Substitutions in a nanobody designed against a DUF1398 family protein

The target was a DUF1398 family protein from Parvibaculum sp.: MDERLVKSAHGMTFPDAVVRLAEAGVTRYTVDLIRFERTLYGSDDETLQDDVAINSMLEVAPRFSEAGVKAALAAVQAGKIDYAEFLRQIMAAGVASYAVFIKGRKIVYTGRDGDALAEPFPGGK

The starting binder was a 115-residue nanobody: QVQLVESGGGLVQAGGSLRLSCAASGFTYPILVVYWYRQAPGKEREWVAAINIVLKVIEYADSVKGRFTISRDNAKNTVYLQMNSLKPEDTAVYYCYVVSDRSYWGQGTQVTVSA

Co-folded model of the target and the binder:
Amino acid sequence: MDERLVKSAHGMTFPDAVVRLAEAGVTRYTVDLIRFERTLYGSDDETLQDDVAINSMLEVAPRFSEAGVKAALAAVQAGKIDYAEFLRQIMAAGVASYAVFIKGRKIVYTGRDGDALAEPFPGGK
Amino acid sequence: QVQLVESGGGLVQAGGSLRLSCAASGFTYPILVVYWYRQAPGKEREWVAAINIVLKVIEYADSVKGRFTISRDNAKNTVYLQMNSLKPEDTAVYYCYVVSDRSYWGQGTQVTVSA
């Protein structure tokens, strides 16, 4: 896993960031919205951990709302909200963590009690 | 100073109606979502209804769908829960839970439905 390439993905849009992370050898990553931490994985189970910089004191809501997550996804994909608001909306919908599977081209959003929503990458799949 | 005040609870006969209010004041950050929860004696707190103010999504628990309606008065920064066709199993303390800069719980209002 090339740490310099991972850091170079900072500030990119999701599609561009995913391409750059794949070039760095990242196959998947997880984001913990309770601890605000990201863990990145390579193909040989090599790991890298960094912090998620969030300027918010928002707590993850107790109930997982699939409808809330889907509405937030539709809104961010339509450009009606930015990614900072998207993150707040999925936390308000009860998402405690999410996993991005670069090879699998899907994202899995998970609540505290194991409720989960799997969605394809934006732009179709 | 942030405050949430639930009101509108009381005693009602089965088949009756009540309207609960969740009045929010002192918020400097926009309210994102308002939830109604309830807790009956000896039971865990359970979700009842939600209104996502930003995304305009409304949801209900299956047990209240068709009987309860959540709504908002933008001018008063107040969310309502209209409860119709009340049943004894609706007896509980009802709480509003507001998601804004952080999460806030109201003090609760008692709803008692007699047979």

Residues are numbered sequentially along each chain, without an antibody numbering scheme. All structures and binding effects were computed rather than measured.

The site combined a target loop, from Met57 to Ser65, with an alanine-rich helical surface that also carried Arg88 and Gln89. In the starting model, the binder's CDR3 followed the loop, while CDR1 reached target Ala61, Arg88 and Ala92. In CDR2, Leu55 rested on target Ala71 and Ala72, and Asn52 hydrogen-bonded to target Gln89. Both chains had a Glu59, and the binder's formed a salt bridge with target Arg63. Each mutant was built on the running best and replaced it only if it ranked higher.

Once the L32F and L55P mutant was considered, binding was expected to decrease relative to the starting design. In CDR1, Phe32 leaned on target Leu58, Arg88 and Ala92, where leucine had made only glancing contacts. Pro55 kept target Ala71 and Gln89 but lost Ala72. The binder also shifted, breaking its hydrogen bonds to target Gln89 and Ala92 and its salt bridge to Arg63. Proline's short reach and constrained backbone may have contributed.

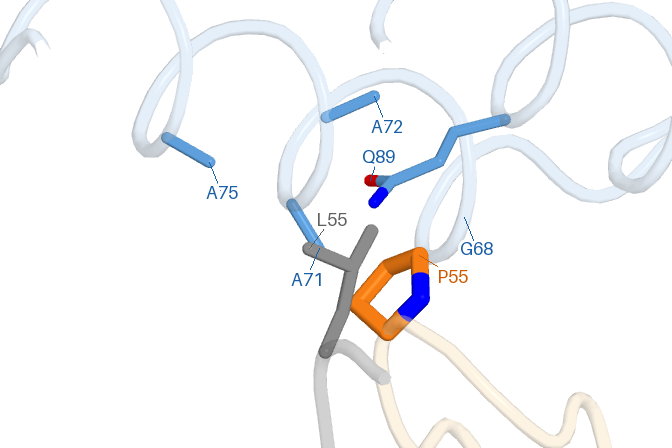
L55P near target Ala71, Ala72 and Gln89, with the old side chain in gray, the new one in orange and target residues in blue. The close-ups each come from a single predicted structure, whose polar contacts are dashed; the discussion ignores those that don't recur across predictions.

The sequence containing Y35L and S103N was predicted to bind the target more tightly. In CDR1, Leu35 traded tyrosine's contact with target Ala61 and hydrogen bond to Ala92 for contact with Arg63. In CDR3, Ser103 had only grazed target Glu59, whereas Asn103 lay against it and formed hydrogen bonds. The longer polar side chain plausibly suited that glutamate, though either substitution could have driven the gain. Both were carried forward.

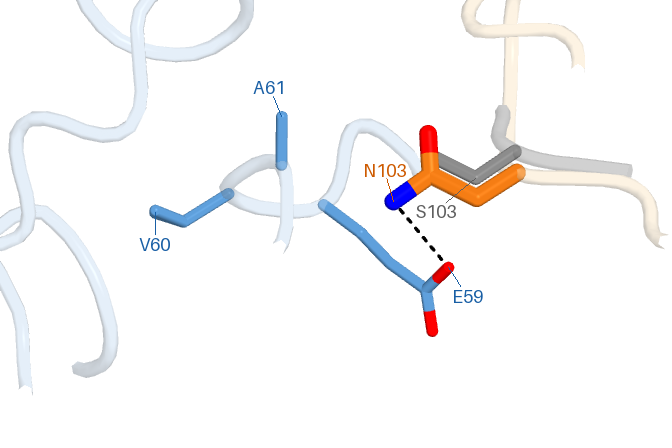
S103N beside target Glu59, Val60 and Ala61.

The binder bearing V33M and E59W fell far below the running best in the predictions, and could not be placed reliably on the target. Val33 in CDR1 had skimmed target Ala92, while the binder's Glu59 had bonded to target Arg63 and Ser65. Both replacements added bulk, which may have been hard to accommodate.

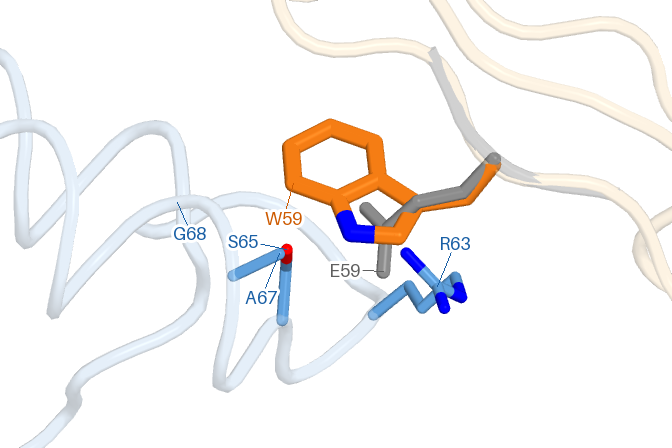
E59W overlaid on the earlier pose, near target Arg63, Ser65 and Ala67.

The computed outcome of Y29D and L55Q was a much less stable complex, with no dependable binding arrangement. Tyr29 in CDR1 had lain against target Arg88 and hydrogen-bonded to it. Aspartate could complement that charge but offers little packing surface, and glutamine was probably a poor substitute for Leu55 over the methyl groups of target Ala71 and Ala72.

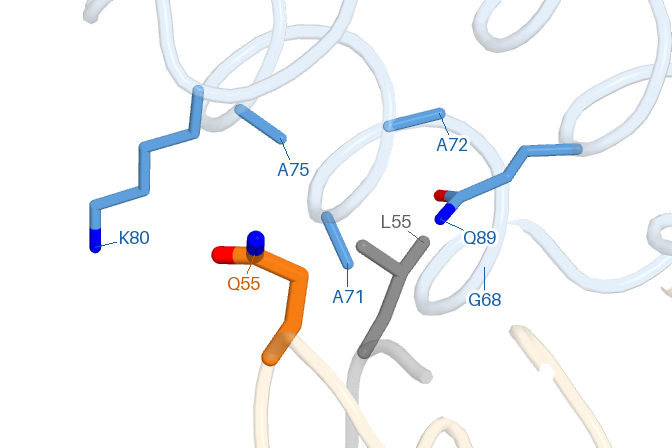
L55Q among target Ala71, Ala72, Ala75 and Gln89.

With L32F and N103A, binding was expected to decrease sharply. The binder's Leu32 had contacted target Arg88 and Ala92, and phenylalanine exchanged Ala92 for Glu85. Ala103 still touched target Glu59, but asparagine's hydrogen bonds were gone. Leaving that glutamate without its polar partner was one likely cost.

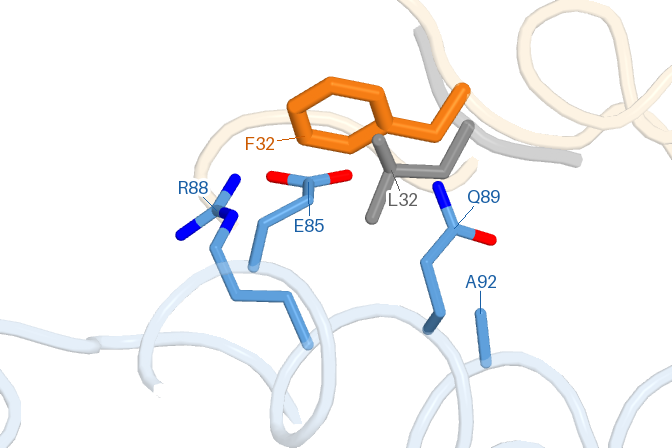
L32F beside target Glu85, Arg88 and Ala92.

The sequence containing I53L and D101R was modelled as binding far more loosely, and its position became uncertain. Ile53 in CDR2 had made no consistent contact, and Asp101 in CDR3 had only brushed target Met57 and Leu58. Those contacts did not explain the loss, although D101R both reversed a charge and added length.

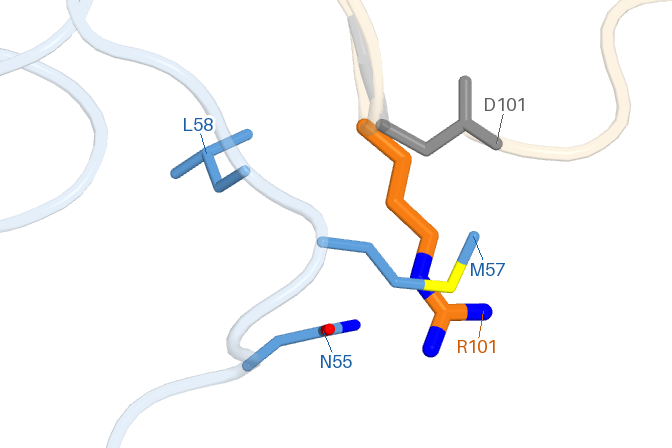
D101R superimposed on the earlier pose, near target Asn55, Met57 and Leu58.

The binder bearing Y29V and L55T was predicted to underperform the running best by a wide margin. No trustworthy complex emerged. Valine lacks the ring and hydroxyl that Tyr29 had offered target Arg88, and threonine is shorter and more polar than the leucine that had covered target Ala71 and Ala72. Both may have fallen short of their partners.

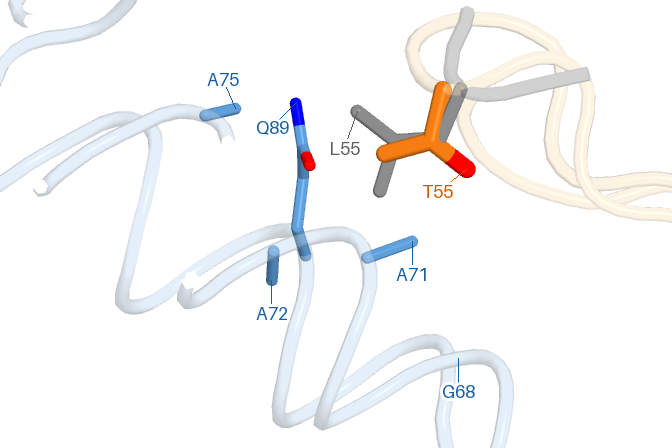
L55T facing target Ala71, Ala72 and Gln89.

V54Q and V57M, both in CDR2, destabilized the modelled complex. Val54 had hardly reached target Gln89, while Gln54 hydrogen-bonded to it and met Glu85. Met57 retained valine's contact with target Ala67 and added Gly68. The new contacts did not account for the decline, though ordering two flexible side chains may have cost more than it returned.

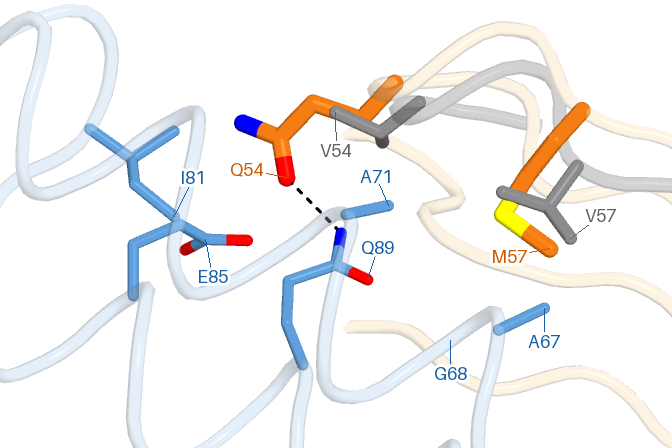
V57M and V54Q with target Ala67, Gly68, Glu85 and Gln89.

Once L55T and V57A were introduced, binding was expected to drop steeply, and the binder's placement was unreliable. Leu55 and Val57 had together covered target Ala67, Ala71 and Ala72. Alanines project very little from a helix, so shortening both binder side chains probably left too little hydrophobic contact.

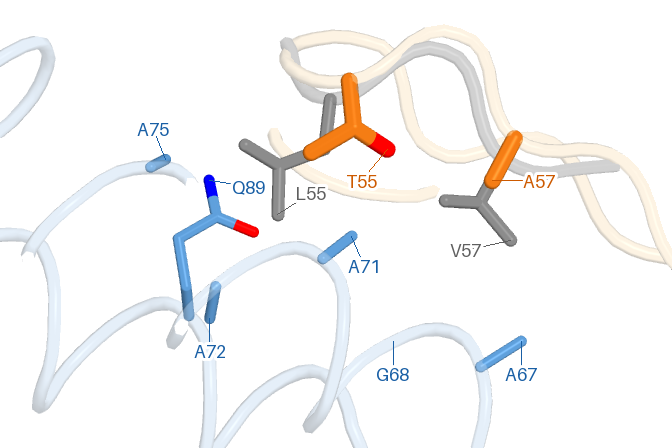
L55T and V57A laid over the earlier pose, near target Ala67, Ala71 and Ala72.

The sequence containing L32I and S100R was predicted to bind much more loosely, without a well-defined orientation. Isoleucine branches closer to the backbone, which could have spoiled Leu32's fit against target Arg88 and Ala92. In CDR3, arginine put a long, charged side chain where Ser100 had lightly touched the target's hydrophobic Leu58.

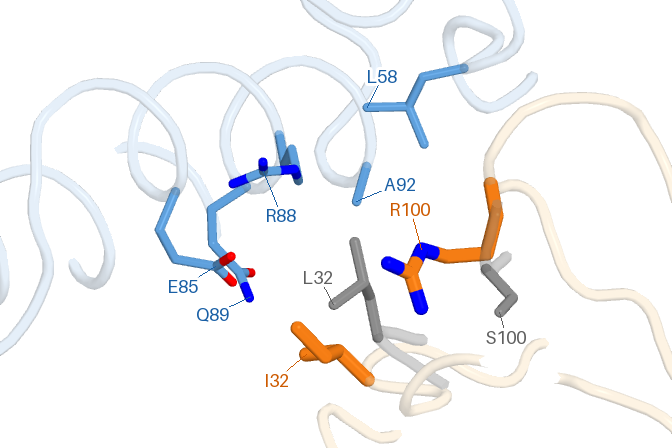
L32I and S100R overlaid on the earlier pose, with target Leu58, Arg88 and Ala92.

The binder bearing Y29R and L35F badly underperformed the running best in the calculations, which gave no credible docking. Replacing Tyr29 with arginine risked repulsion from its former partner, target Arg88. Phenylalanine also returned a ring to the spot where Leu35 had met target Arg63, and the two effects could not be separated.

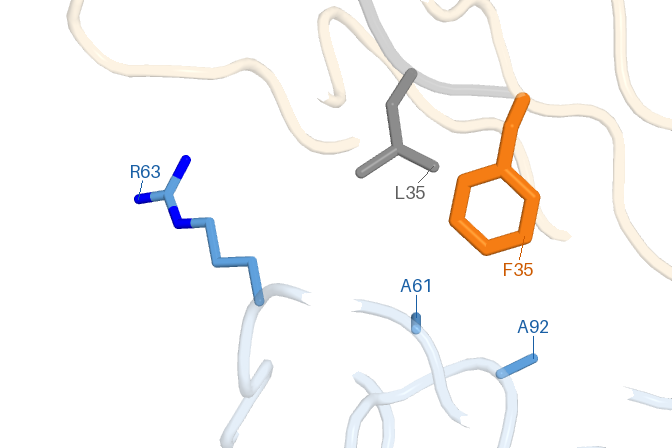
L35F near target Ala61, Arg63 and Ala92.

The predicted outcome of V54Q and S100Y was a strongly destabilized complex of uncertain geometry. The binder's Val54 and Ser100 had made only faint contact with target Gln89 and Leu58, respectively. V54Q had allowed a defined complex alongside V57M, so suspicion fell on the bulky tyrosine, although it was not tested alone.

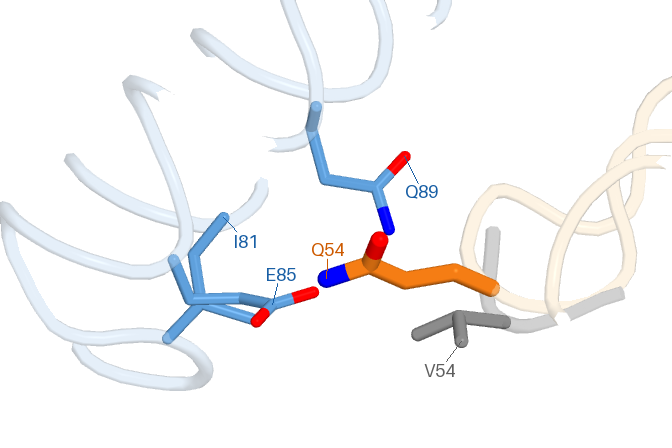
V54Q superimposed on the earlier pose, beside target Ile81, Glu85 and Gln89.

For the L32F and E59D mutant, binding was expected to decrease greatly. Phe32 contacted target Arg88 and Ala92, just as leucine had. The shorter Asp59 preserved the salt bridge to target Arg63 but lost the hydrogen bond to Ser65. That loss may have mattered, though the contacts changed little for so large a fall. Phe32 had now appeared in three losing mutants.

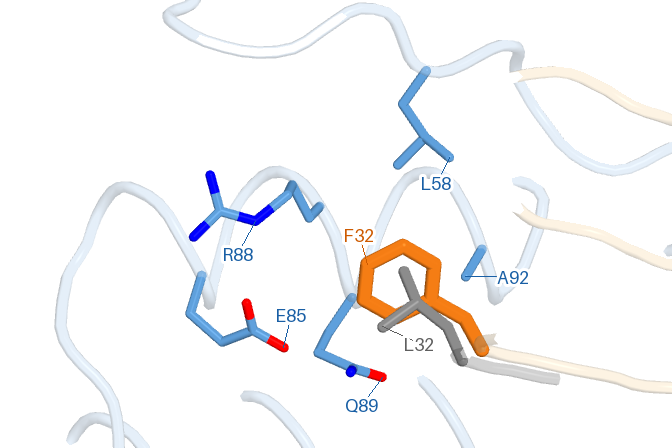
L32F among target Leu58, Arg88 and Ala92.

The sequence containing N52Q and E59D was predicted to bind more tightly. Gln52 gave up asparagine's hydrogen bond to target Gln89, bonded to Ser65 instead and settled against Ala92 and Ala93. Asp59 also bonded to target Ser65, without the Arg63 salt bridge. Elsewhere, the binder's Tyr29 lost its hydrogen bond to target Arg88, while Tyr29, Leu32 and Leu35 gained contacts with target Met57, Leu58 and Pro62, respectively. Glutamine's extra reach may have favored this arrangement. E59D had now fared very differently with different companions, and both substitutions entered the running best.

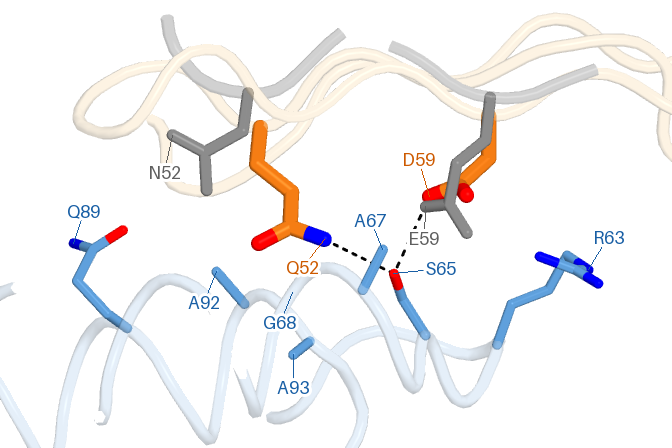
N52Q and E59D with target Arg63, Ser65, Gln89, Ala92 and Ala93.

The binder bearing V99R and D101R was computed to perform far worse than the running best, and found no convincing position. In CDR3, Val99 had nestled against target Glu59 and Ala61, while Asp101 skirted the same loop. Arginines might seem attractive near a glutamate, but their size and the cost of burying charge may have outweighed any attraction.

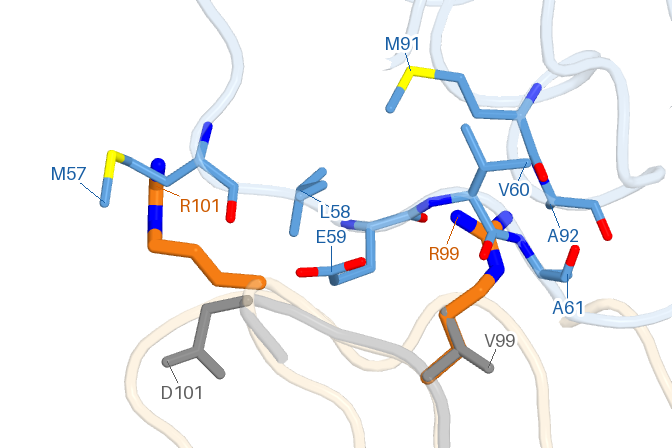
V99R and D101R laid over the earlier pose, along target Met57 to Ala61.

Y29F and L35F greatly destabilized the predicted complex. Phe29 contacted target Arg88, where tyrosine had met Met57. Phe35 kept leucine's contacts with target Pro62 and Arg63 and added Ala61. However, the binder's Leu32 lost target Leu58 and Ala92, and Gln52 lost its bond to target Ser65, suggesting that a local gain had come at the expense of the wider fit.

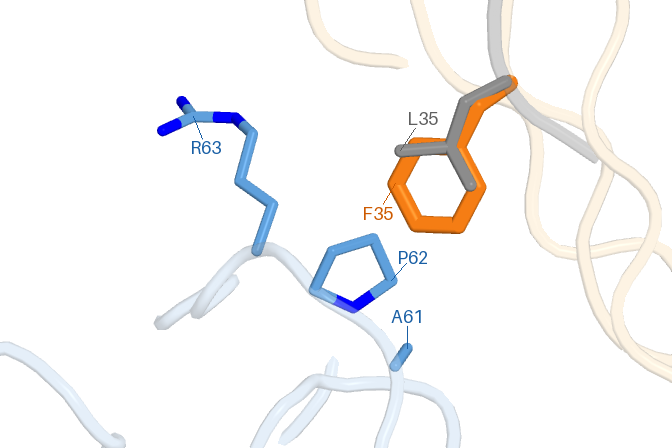
L35F beside target Ala61, Pro62 and Arg63.

Once Q52F and S100N were in place, binding was expected to weaken severely. Phe52 still lay against target Ser65, Ala92 and Ala93, but its ring could not replace glutamine's hydrogen bond. Ser100 had formed a backbone-to-backbone hydrogen bond with target Glu59, whereas Asn100 merely grazed target Leu58. The binder shifted, and its Tyr29 and Leu35 lost their loop contacts, perhaps because those hydrogen bonds had helped align it.

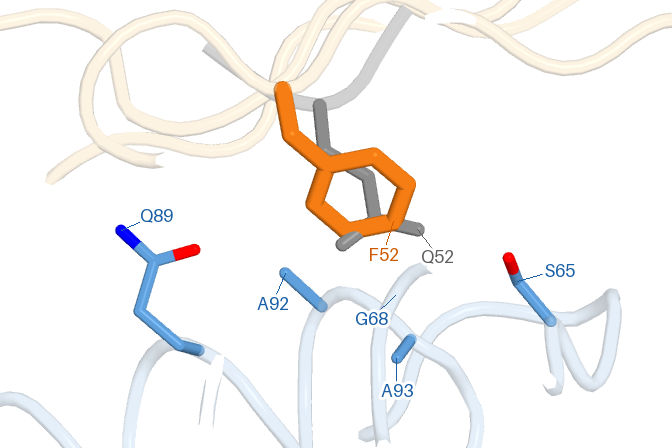
Q52F near target Ser65, Gly68, Ala92 and Ala93.

The sequence containing Y97L and N103Y was modelled as binding more tightly. In CDR3, Leu97 maintained tyrosine's contact with target Pro62. Asn103 had by now retained only a light touch on target Glu59, but Tyr103 spread across target Glu59 and Pro62 and hydrogen-bonded to Arg112 and the backbone of Val60. A ring tipped with a hydroxyl suits such a mixed surface, and the smaller Leu97 may have made room for it. Both substitutions were kept.

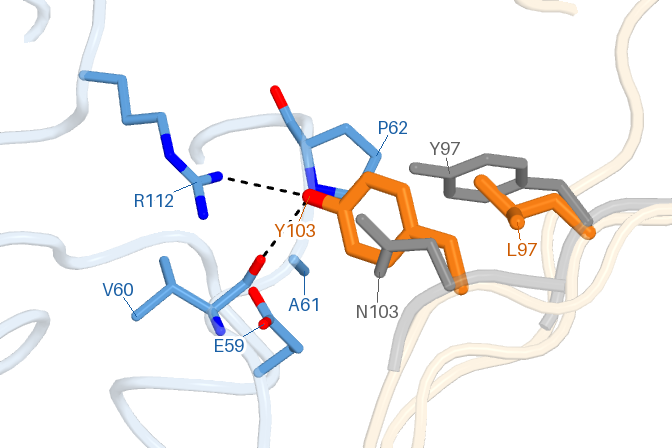
N103Y and Y97L with target Glu59, Val60, Pro62 and Arg112.

That mutant was the overall best. It carried Y35L, N52Q, E59D, Y97L and S103Y relative to the start, ranked far above it and had a confidently predicted interface.

Its sequence was: QVQLVESGGGLVQAGGSLRLSCAASGFTYPILVVLWYRQAPGKEREWVAAIQIVLKVIDYADSVKGRFTISRDNAKNTVYLQMNSLKPEDTAVYYCLVVSDRYYWGQGTQVTVSA

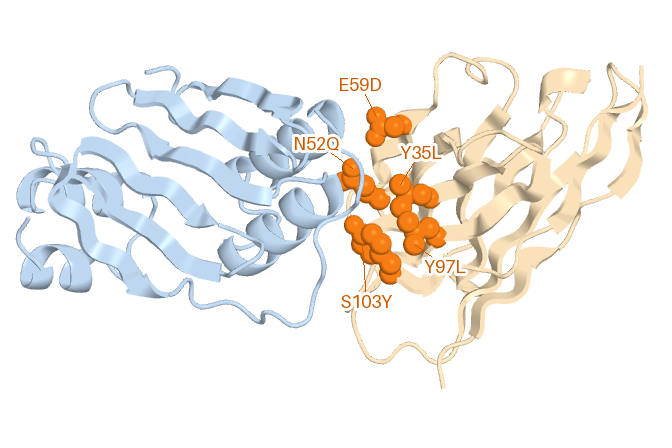
The final complex, with the target in pale blue, the binder in pale orange and side chains that differ from the start as orange spheres.

Against this target, the predictions favored a binder that covered the helices with medium-sized aliphatic side chains: Leu55 over target Ala71 and Ala72, Val57 over target Ala67 and Gly68, Val54 against target Gln89, and Leu32 between target Ala92 and Leu58. Target Ser65 was best served by polar partners, the binder's Gln52 and Asp59 together, while the salt bridge to target Arg63 was dispensable.

Along the target loop, they favored nonpolar contact combined with hydrogen bonds to the backbone. The binder's Tyr29 met target Met57, Leu35 and Leu97 met target Pro62, framework Trp47 met target Arg63, and compact Val99 and Ser100 lay along target Glu59. Position 103 did best with a side chain that could both pack and hydrogen-bond, particularly tyrosine alongside Leu97.

The predictions disfavored mutants with a shorter or polar residue at binder position 55, phenylalanine at 32, 35 or 52, a replacement for Tyr29, a larger residue at 100, or arginine at 99 or 101. Because substitutions always came in pairs, these preferences are firmest for the combinations tested.